An antibody Fv against an antibiotic biosynthesis monooxygenase

The surface this binder covers is a patchwork of helix, loop and strand, with a glutamate-bearing loop between two helical stretches and both ends of the chain off to one side. It belongs to an antibiotic biosynthesis monooxygenase from Novosphingobium colocasiae, possibly a single domain of that protein. All structures here are modelled, and every effect on binding is a prediction drawn from them, not a measurement.

Target sequence: MIVVAGQFRFPAENLELARAAMAAVIAGSRAEEGCLRYAFSQDVQDPCVFHVSEVWTDRPAFDAHMTQPHFADWRASAGSLGLHDRDATIYEAEAVQTL

Starting binder: VH: EVQLQESGPSLVKPSQTLSLTCSVTGDSIKSHRWSWIRKFPGNKLEYMGYIKYGGWKYYHPSLKSRISITRDTSKNQYYLQLNSVTTEDTATYYCARLASGYWGQGTSVTVSS VL: DIVLTQSPATLSVTPGDSVSLSCRASQSVGSALHWYQQKSHESPRLLIKYASYSLSGIPSRFSGSGSGTDFTLSINSVETEDFGMYFCQQGSGNSWTFGGGTKLEIK

Predicted complex (target, then binder):
């Protein structure tokens, strides 16, 4: 499995438009066959910070996600809305236990 | 090593509910995405829907009013219910984990009076 | 729905021929396109995932190419065991769909 964990920020003045852009890429990404999890979560202590949680079946599935029109739209919107301080890591992992 | 096996009736009367079981071995159905697909006479494949981790479901819009996909994680089984069947629902039904290429053997279902 | 159009519908060949099967999507699916083989009385067998990735145990004579809307499955030197139906399937988003299939048959 491929796991993506990290965070990024948006400027406070762009949060409403950023939420709309995030909702769109979440909906598109969750519809992909290889997507097992896709979420952006707002930080409770800093509303400009969003945590990333993604799970993909394998590396080809994650690579295919980056080829999707909804991902290209997200990158363009995120750039124009001032996404910054992106810090995310891709892990190759295996589930140990499902709780 | 993951194996899927469909079970259920081979004959269902029109207007009744088609109920199928997929038994999964070699992995937990709590993870991944577990699908139902059917093949009509004439070799047309139709994606019906799935159940995935967390119990979330997707149904093809053409079936949304009639279909239900559920699971029992303690038995490692997931289920298809298709209500109000007609002769147009006659098909071979498969359970599958598509992204990994694991398919059941298929079960032939005829809808006939 | 994203419509997948496979061509030709039937392809008649002699063992040893090399062939290409086409799958065209009505809109971009990126690389989220998969190829299946189905022989009579068998379940679909996944040959190629994500346009070009071969599954373990698939003969090297099978290869896939393409991205976006235009995809090809190539079979170099067809063997008698290769005759059957071939389907493409997209997993890009919204309702996942299958192509109508190409029948590969002996000439």

The prefixes H: and L: mark the binder's heavy and light chains, and unprefixed residues belong to the target. Numbering runs sequentially along each chain, not by an antibody scheme. Each mutant is built on, and compared with, the best design so far, called the incumbent.

At the start, target E33 is hydrogen bonded by L:H34, L:Q89, L:G91 and H:A99, while H:R33 binds the backbone around it. The light chain also covers P60 to Q68, and L:K49 forms a salt bridge with D58. The heavy chain reaches M1, L36, R37 and T98.

We begin with Y to K at position L:53, in CDR-L2. Judged against the incumbent, the predicted effect on binding is a reduction. Both side chains rest against P60, so the contacts alone do not explain it. Plausibly, a flat aromatic face suits the proline ring better than a flexible, charged chain does. The tyrosine stays.

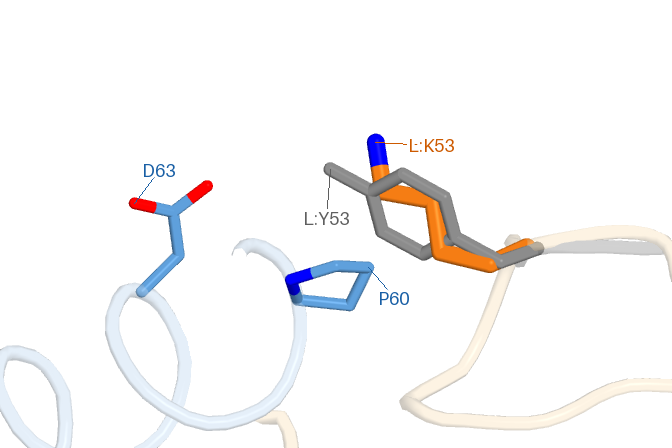
Y to K at position L:53 near target P60 and D63, with the old side chain gray, the new one orange and target residues blue. Throughout, dashed lines are the polar contacts of just the one model drawn; the text goes by what most predictions agree on, which may be fewer bonds.

The next mutant pairs S to L at position H:31, in CDR-H1, with S to T at position L:31, in CDR-L1. It is predicted to bind the target better. The serine at H:31 has no lasting contact, whereas leucine reaches T98, and L:31 keeps its backbone hydrogen bond to T67. Nearby, H:R33 gains contact with E33 and its backbone, while H:Y53 loses its bond to the L36 backbone. Added nonpolar contact is a reasonable explanation, though neither substitution is tested alone. Both enter the incumbent.

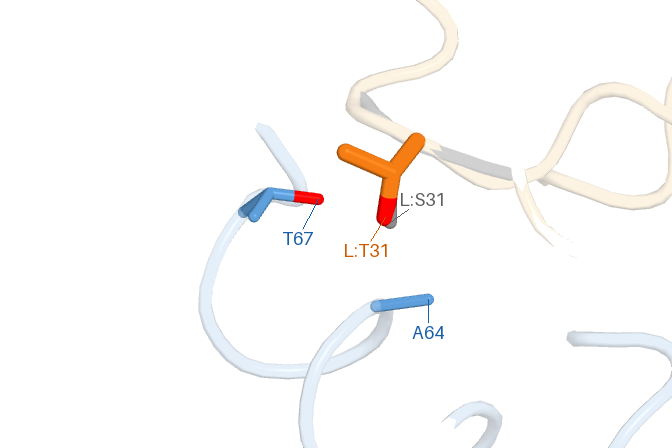
S to T at position L:31, with target A64 and T67.

Now combine K to R at position H:30, H to Y at H:32, Y to F at H:50 and G to V at L:91. Against the incumbent, this mutant loses heavily on predicted affinity. H:R30 still meets T98, H:Y32 lies more fully against M1 and L36, and H:F50 gives up a faint contact with target R30. In CDR-L3, the valine keeps the backbone bond to E33 and presses its side chain against that residue, while L:Q89 loses its hydrogen bond to E33. Crowding of the glutamate may outweigh the contacts gained by H:Y53 and H:A99, but the cause is not isolated.

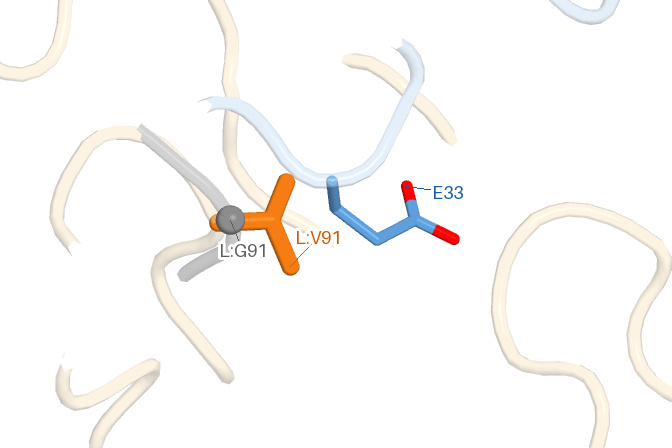
G to V at position L:91, with target E33.

Together, A to Q at position L:32 and G to Y at position L:93 weaken modelled binding. The glutamine adds a hydrogen bond to E32 and fuller contact with A64 and Q68, but the tyrosine only grazes A31 and P69. Meanwhile H:K30 leaves T98 and H:R33 loses its hold on E33. Extra bulk on the light chain may shift the heavy chain's seating, so a local gain need not be a net gain. Neither substitution is kept.

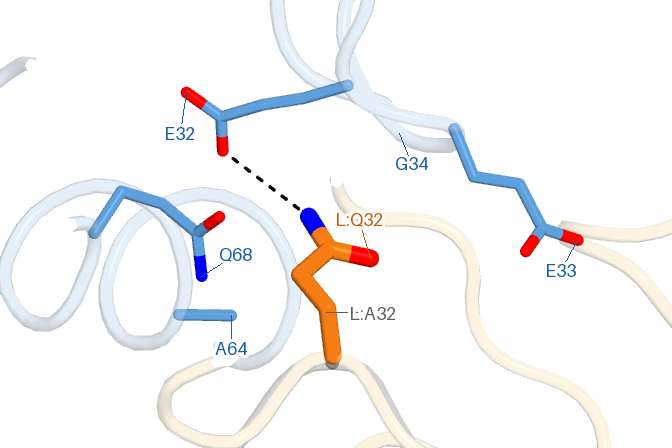
A to Q at position L:32, with target E32, E33, G34, A64 and Q68.

Introducing W to Y at position L:96, in CDR-L3, increases the binder's predicted affinity. Tryptophan bonds to the A31 backbone and lies against E33. Tyrosine does the same, and also bonds to the E33 backbone and touches E32. A smaller ring tipped with a hydroxyl seems to fit this loop more closely. This lone substitution is carried forward.

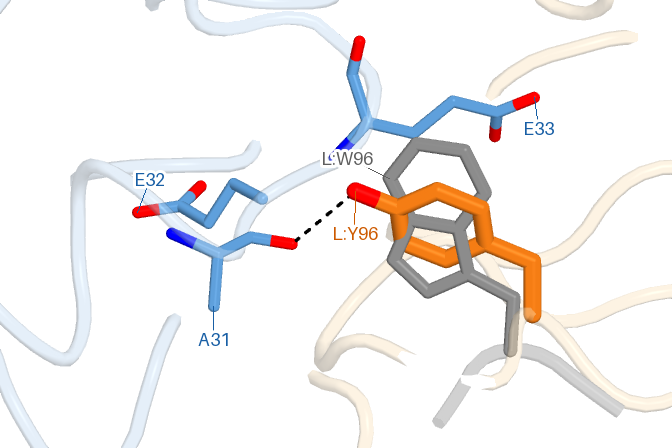
W to Y at position L:96, with target A31, E32 and E33.

Y to F at position L:50, in CDR-L2, with N to A at position L:94, in CDR-L3, makes the binder stick less tightly in the model. Phenylalanine covers P60, A61 and A64 just as tyrosine does, but alanine all but loses the asparagine's contact with A31. H:R33 trades its bond to the E33 backbone for one to A31, and L:Y96 slips off E32. The grip on the loop appears looser, although the missing hydroxyl at L:50 could also matter. The incumbent stands.

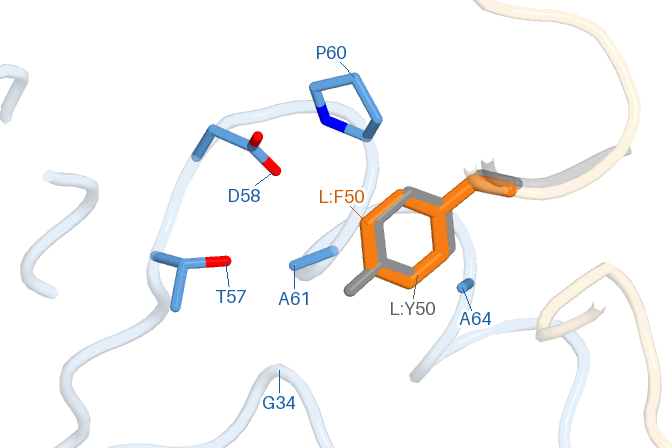
Y to F at position L:50, with target residues including D58, P60, A61 and A64.

For V to I at position L:29, in CDR-L1, the computed effect on binding is roughly neutral. Either residue bonds to Q68 through its own backbone, an interaction that an extra side-chain carbon would not be expected to change. Valine is retained.

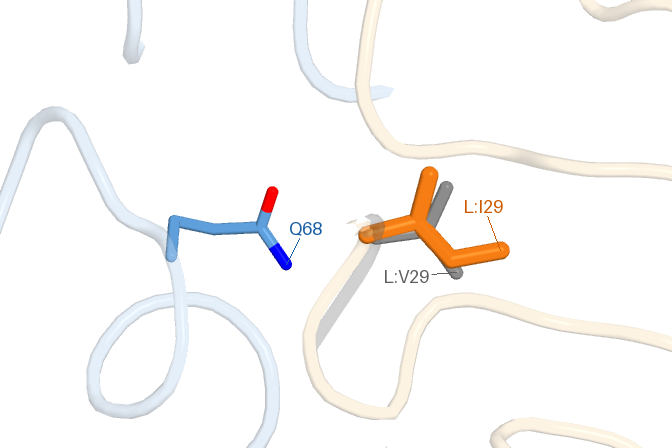
V to I at position L:29, with target Q68.

With H to Y at position H:32 on its own, the binder is predicted to bind about the same. Histidine touches L36, tyrosine extends to M1 and T57 as well, and H:L31 gains contact with M1. A wider footprint does not automatically mean a better design, and histidine stays. The result also suggests that this tyrosine alone does not account for the earlier heavy loss in which it took part.

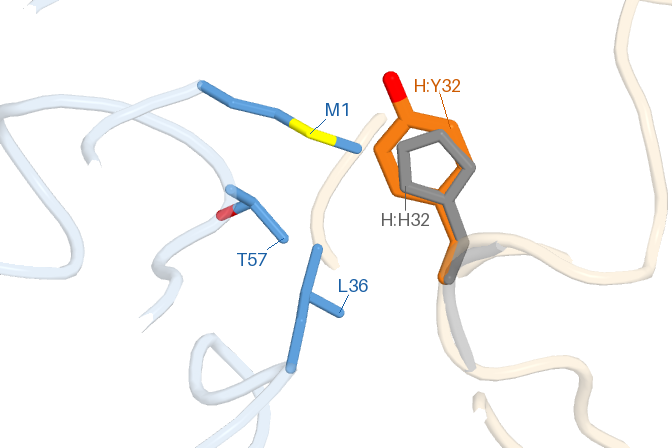
H to Y at position H:32, with target M1, L36 and T57.

The mutant with S to T at position L:28, in CDR-L1, ties with the incumbent on predicted affinity. Both small hydroxyl side chains sit against P69, and the added methyl finds no new partner. Serine remains.

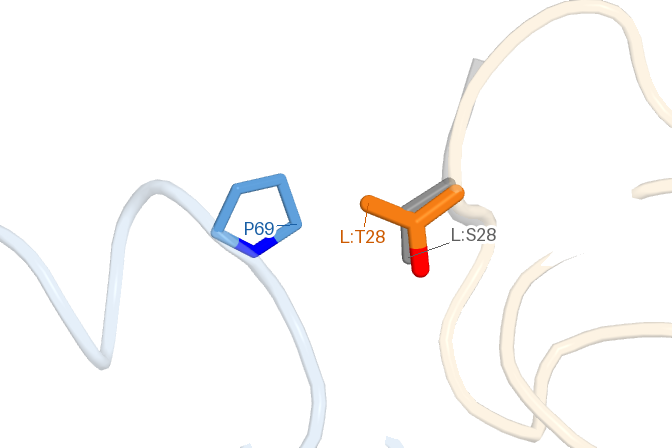
S to T at position L:28, with target P69.

Taken together, H to F at position H:32, G to A at L:30, Y to G at L:50 and Y to M at L:96 greatly weaken predicted binding. H:F32 adds M1, and L:A30 settles against T67 and Q68. However, glycine at L:50 abandons A61 and A64 and scarcely reaches P60, while methionine at L:96 touches E33 without the tyrosine's hydrogen bonds. Bonds from H:R33 to E33, L:V29 to Q68 and L:T31 to T67 also vanish, despite new contacts from L:K49 and L:Y53. Removing the two tyrosines is the likeliest cause, though their shares cannot be separated. Nothing is kept.

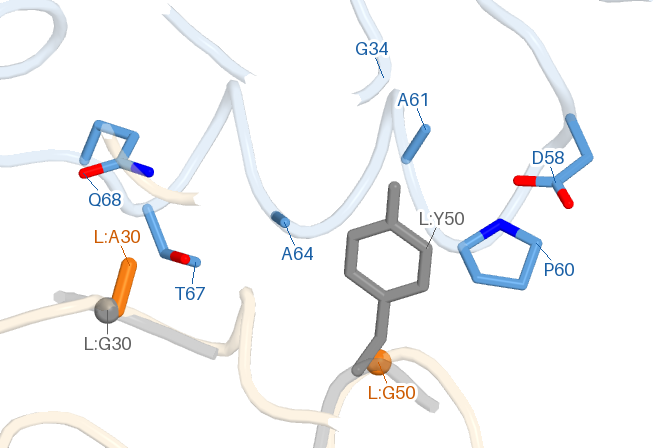
Y to G at position L:50 and G to A at position L:30, with target residues including P60, A61, A64, T67 and Q68.

Introducing K to R at position H:30, H to Y at H:32, R to K at H:33 and Y to G at H:53 raises predicted affinity. H:R30 adds a hydrogen bond to T98, H:Y32 spans M1, L36 and T57, and H:L31 extends to M1 and A95. H:K33 gives up E33 but still bonds to the backbone of target R30, E32 and C35, as suits a positive group facing carbonyl oxygens. In CDR-H2, glycine drops the tyrosine's contacts with R37, and H:K52 moves its backbone partner from target R30 to L36. Removing that ring may let the heavy chain settle closer. H:Y32 was neutral alone, so the gain probably needs one or more of its companions. All four join the incumbent.

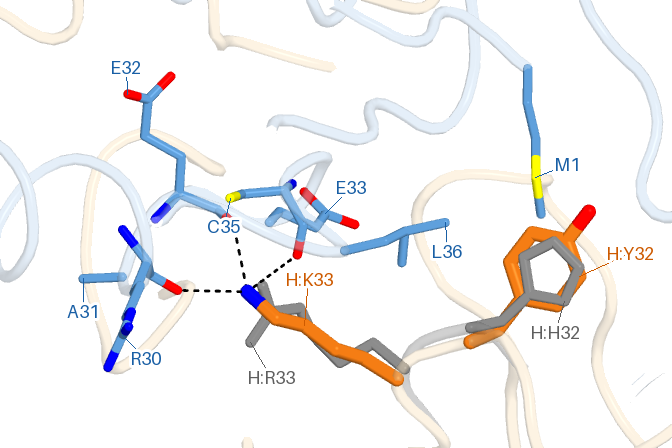
R to K at position H:33 and H to Y at position H:32, with target residues including M1, R30, E32, C35 and L36.

The combination of Y to E at position H:50, W to F at H:56, L to F at H:98 and T to Y at L:31 makes the modelled binder stick far less tightly. In CDR-H2, tryptophan spreads over target R30, C35, L36 and R37, whereas phenylalanine holds no stable contact, and neither does the new glutamate. H:F98, in CDR-H3, still meets E33, and L:Y31 keeps the backbone bond to T67 while adding contact there. H:L31 loses M1, H:Y32 loses T57, and H:K33 loses target R30. Loss of the broad indole surface is a likely contributor, as may be a new negative charge facing an acidic target. The incumbent is unchanged.

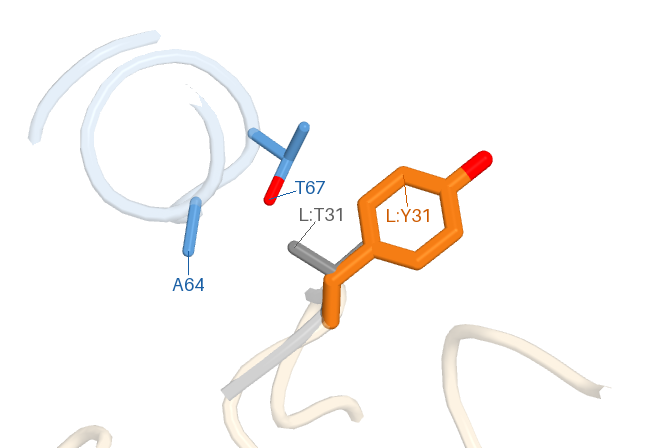
T to Y at position L:31, with target A64 and T67.

Consider Y to S at position H:32, S to W at L:28, G to S at L:30 and G to A at L:91. Their joint effect on predicted binding is a reduction. L:W28 adds a bond to the T67 backbone, L:S30 bonds to T67 and the A64 backbone, and L:A91 adds contact with E33. But serine at H:32 releases M1 and T57 and only brushes L36, H:R30 loses its bond to T98, and H:L31 leaves A95 and T98. The light chain's gains apparently fail to pay for the loosened CDR-H1, and none of these substitutions is adopted.

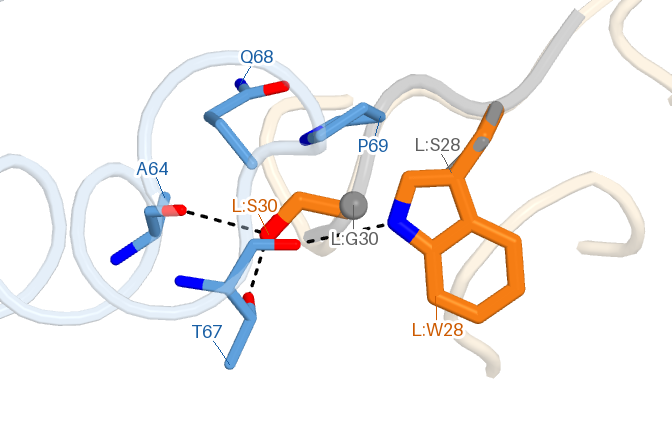
G to S at position L:30 and S to W at position L:28, with target A64, T67, Q68 and P69.

The mutant with Y to F at position H:32 is expected to bind about as well as the incumbent. Phenylalanine preserves the contacts with M1, L36 and T57, although H:L31 loses A95. This suggests that the hydroxyl contributes little here. Tyrosine stays.

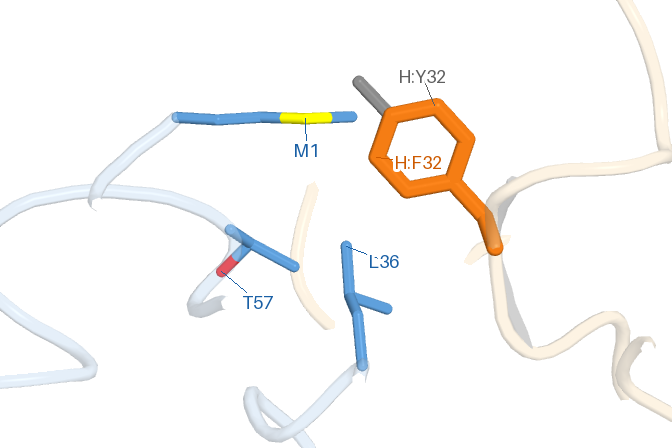
Y to F at position H:32, with target M1, L36 and T57.

Pairing Y to K at position L:53 with N to Y at position L:94 loses on predicted affinity. Lysine again rests against P60. L:Y94 touches A31 but lacks the asparagine's backbone-to-backbone bond to it. H:K52 and H:W56 lose packing contact with L36, and H:W56 also leaves target R30. Since the lysine was unfavorable alone in an earlier background, we cannot tell how much the change at L:94 costs. Both are discarded.

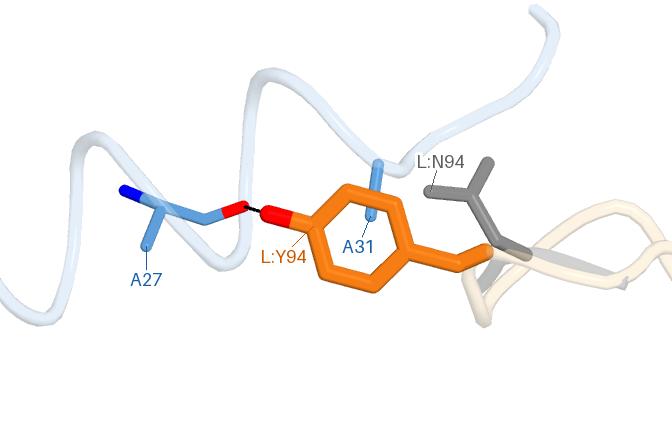
N to Y at position L:94, with target A27 and A31.

L to S at position H:31, Y to H at H:32, K to Q at H:33 and T to S at L:31 together weaken predicted binding sharply. Three of these restore starting residues. H:S31 and H:H32 only skim T98, M1 and L36, H:R30 loses its bond to T98, and L:S31 keeps the bond to T67. Glutamine at H:33 loses the lysine's bonds to the backbone of target R30, E32 and C35. H:K52 shifts from L36 to R30 and C35, evidently without making up the deficit. CDR-H1 seems to lose both its nonpolar contact and its charged anchor, and the incumbent holds.

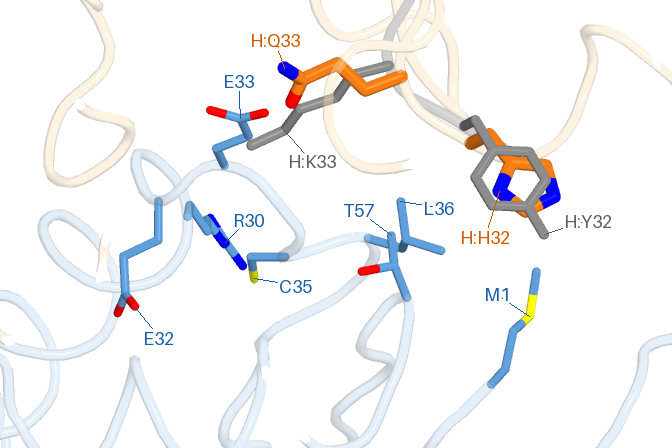
K to Q at position H:33 and Y to H at position H:32, with target residues including M1, R30, E32, C35 and L36.

The best design overall is therefore the incumbent carrying H:R30, H:L31, H:Y32, H:K33, H:G53, L:T31 and L:Y96. It is predicted to bind far better than the starting binder, with a confidently modelled interface.

Final binder: VH: EVQLQESGPSLVKPSQTLSLTCSVTGDSIRLYKWSWIRKFPGNKLEYMGYIKGGGWKYYHPSLKSRISITRDTSKNQYYLQLNSVTTEDTATYYCARLASGYWGQGTSVTVSS VL: DIVLTQSPATLSVTPGDSVSLSCRASQSVGTALHWYQQKSHESPRLLIKYASYSLSGIPSRFSGSGSGTDFTLSINSVETEDFGMYFCQQGSGNSYTFGGGTKLEIK

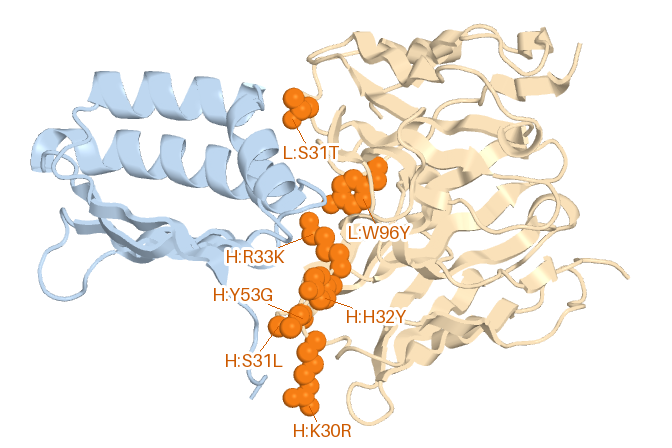
The whole final complex, with the target pale blue, the binder pale orange and side chains that differ from the start as orange spheres.

What does this target want? The predictions favor a close polar fit around E33, supplied by L:H34, L:Q89 and the backbones of L:G91 and H:A99. Beside it they favor tyrosine over tryptophan at L:96, a preference shown by a single substitution, and a positive side chain at H:33 facing the loop's backbone. L:N94 holds A31, and L:K49 pairs with D58.

Around that core, the models favor broad side chains on exposed surfaces: aromatic rings at L:50 and L:53 over the P60 helix, tryptophan at H:56 across R30 and C35 to R37, and leucine at H:31 against the target's chain ends, with H:R30 bonding to T98. H:32 accepts histidine, tyrosine or phenylalanine, H:53 can do without a side chain, and L:28 and L:29 tolerate conservative changes.

The clearest thing to avoid is lysine at L:53. The predictions also disfavor enlarging L:91, adding bulk at L:32 and L:93, replacing L:N94, shrinking L:50 or H:56, putting serine at H:32, and removing the charge at H:33, though these warnings all come from combined substitutions. Throughout, they favor a new contact only when the rest of the interface stays well seated.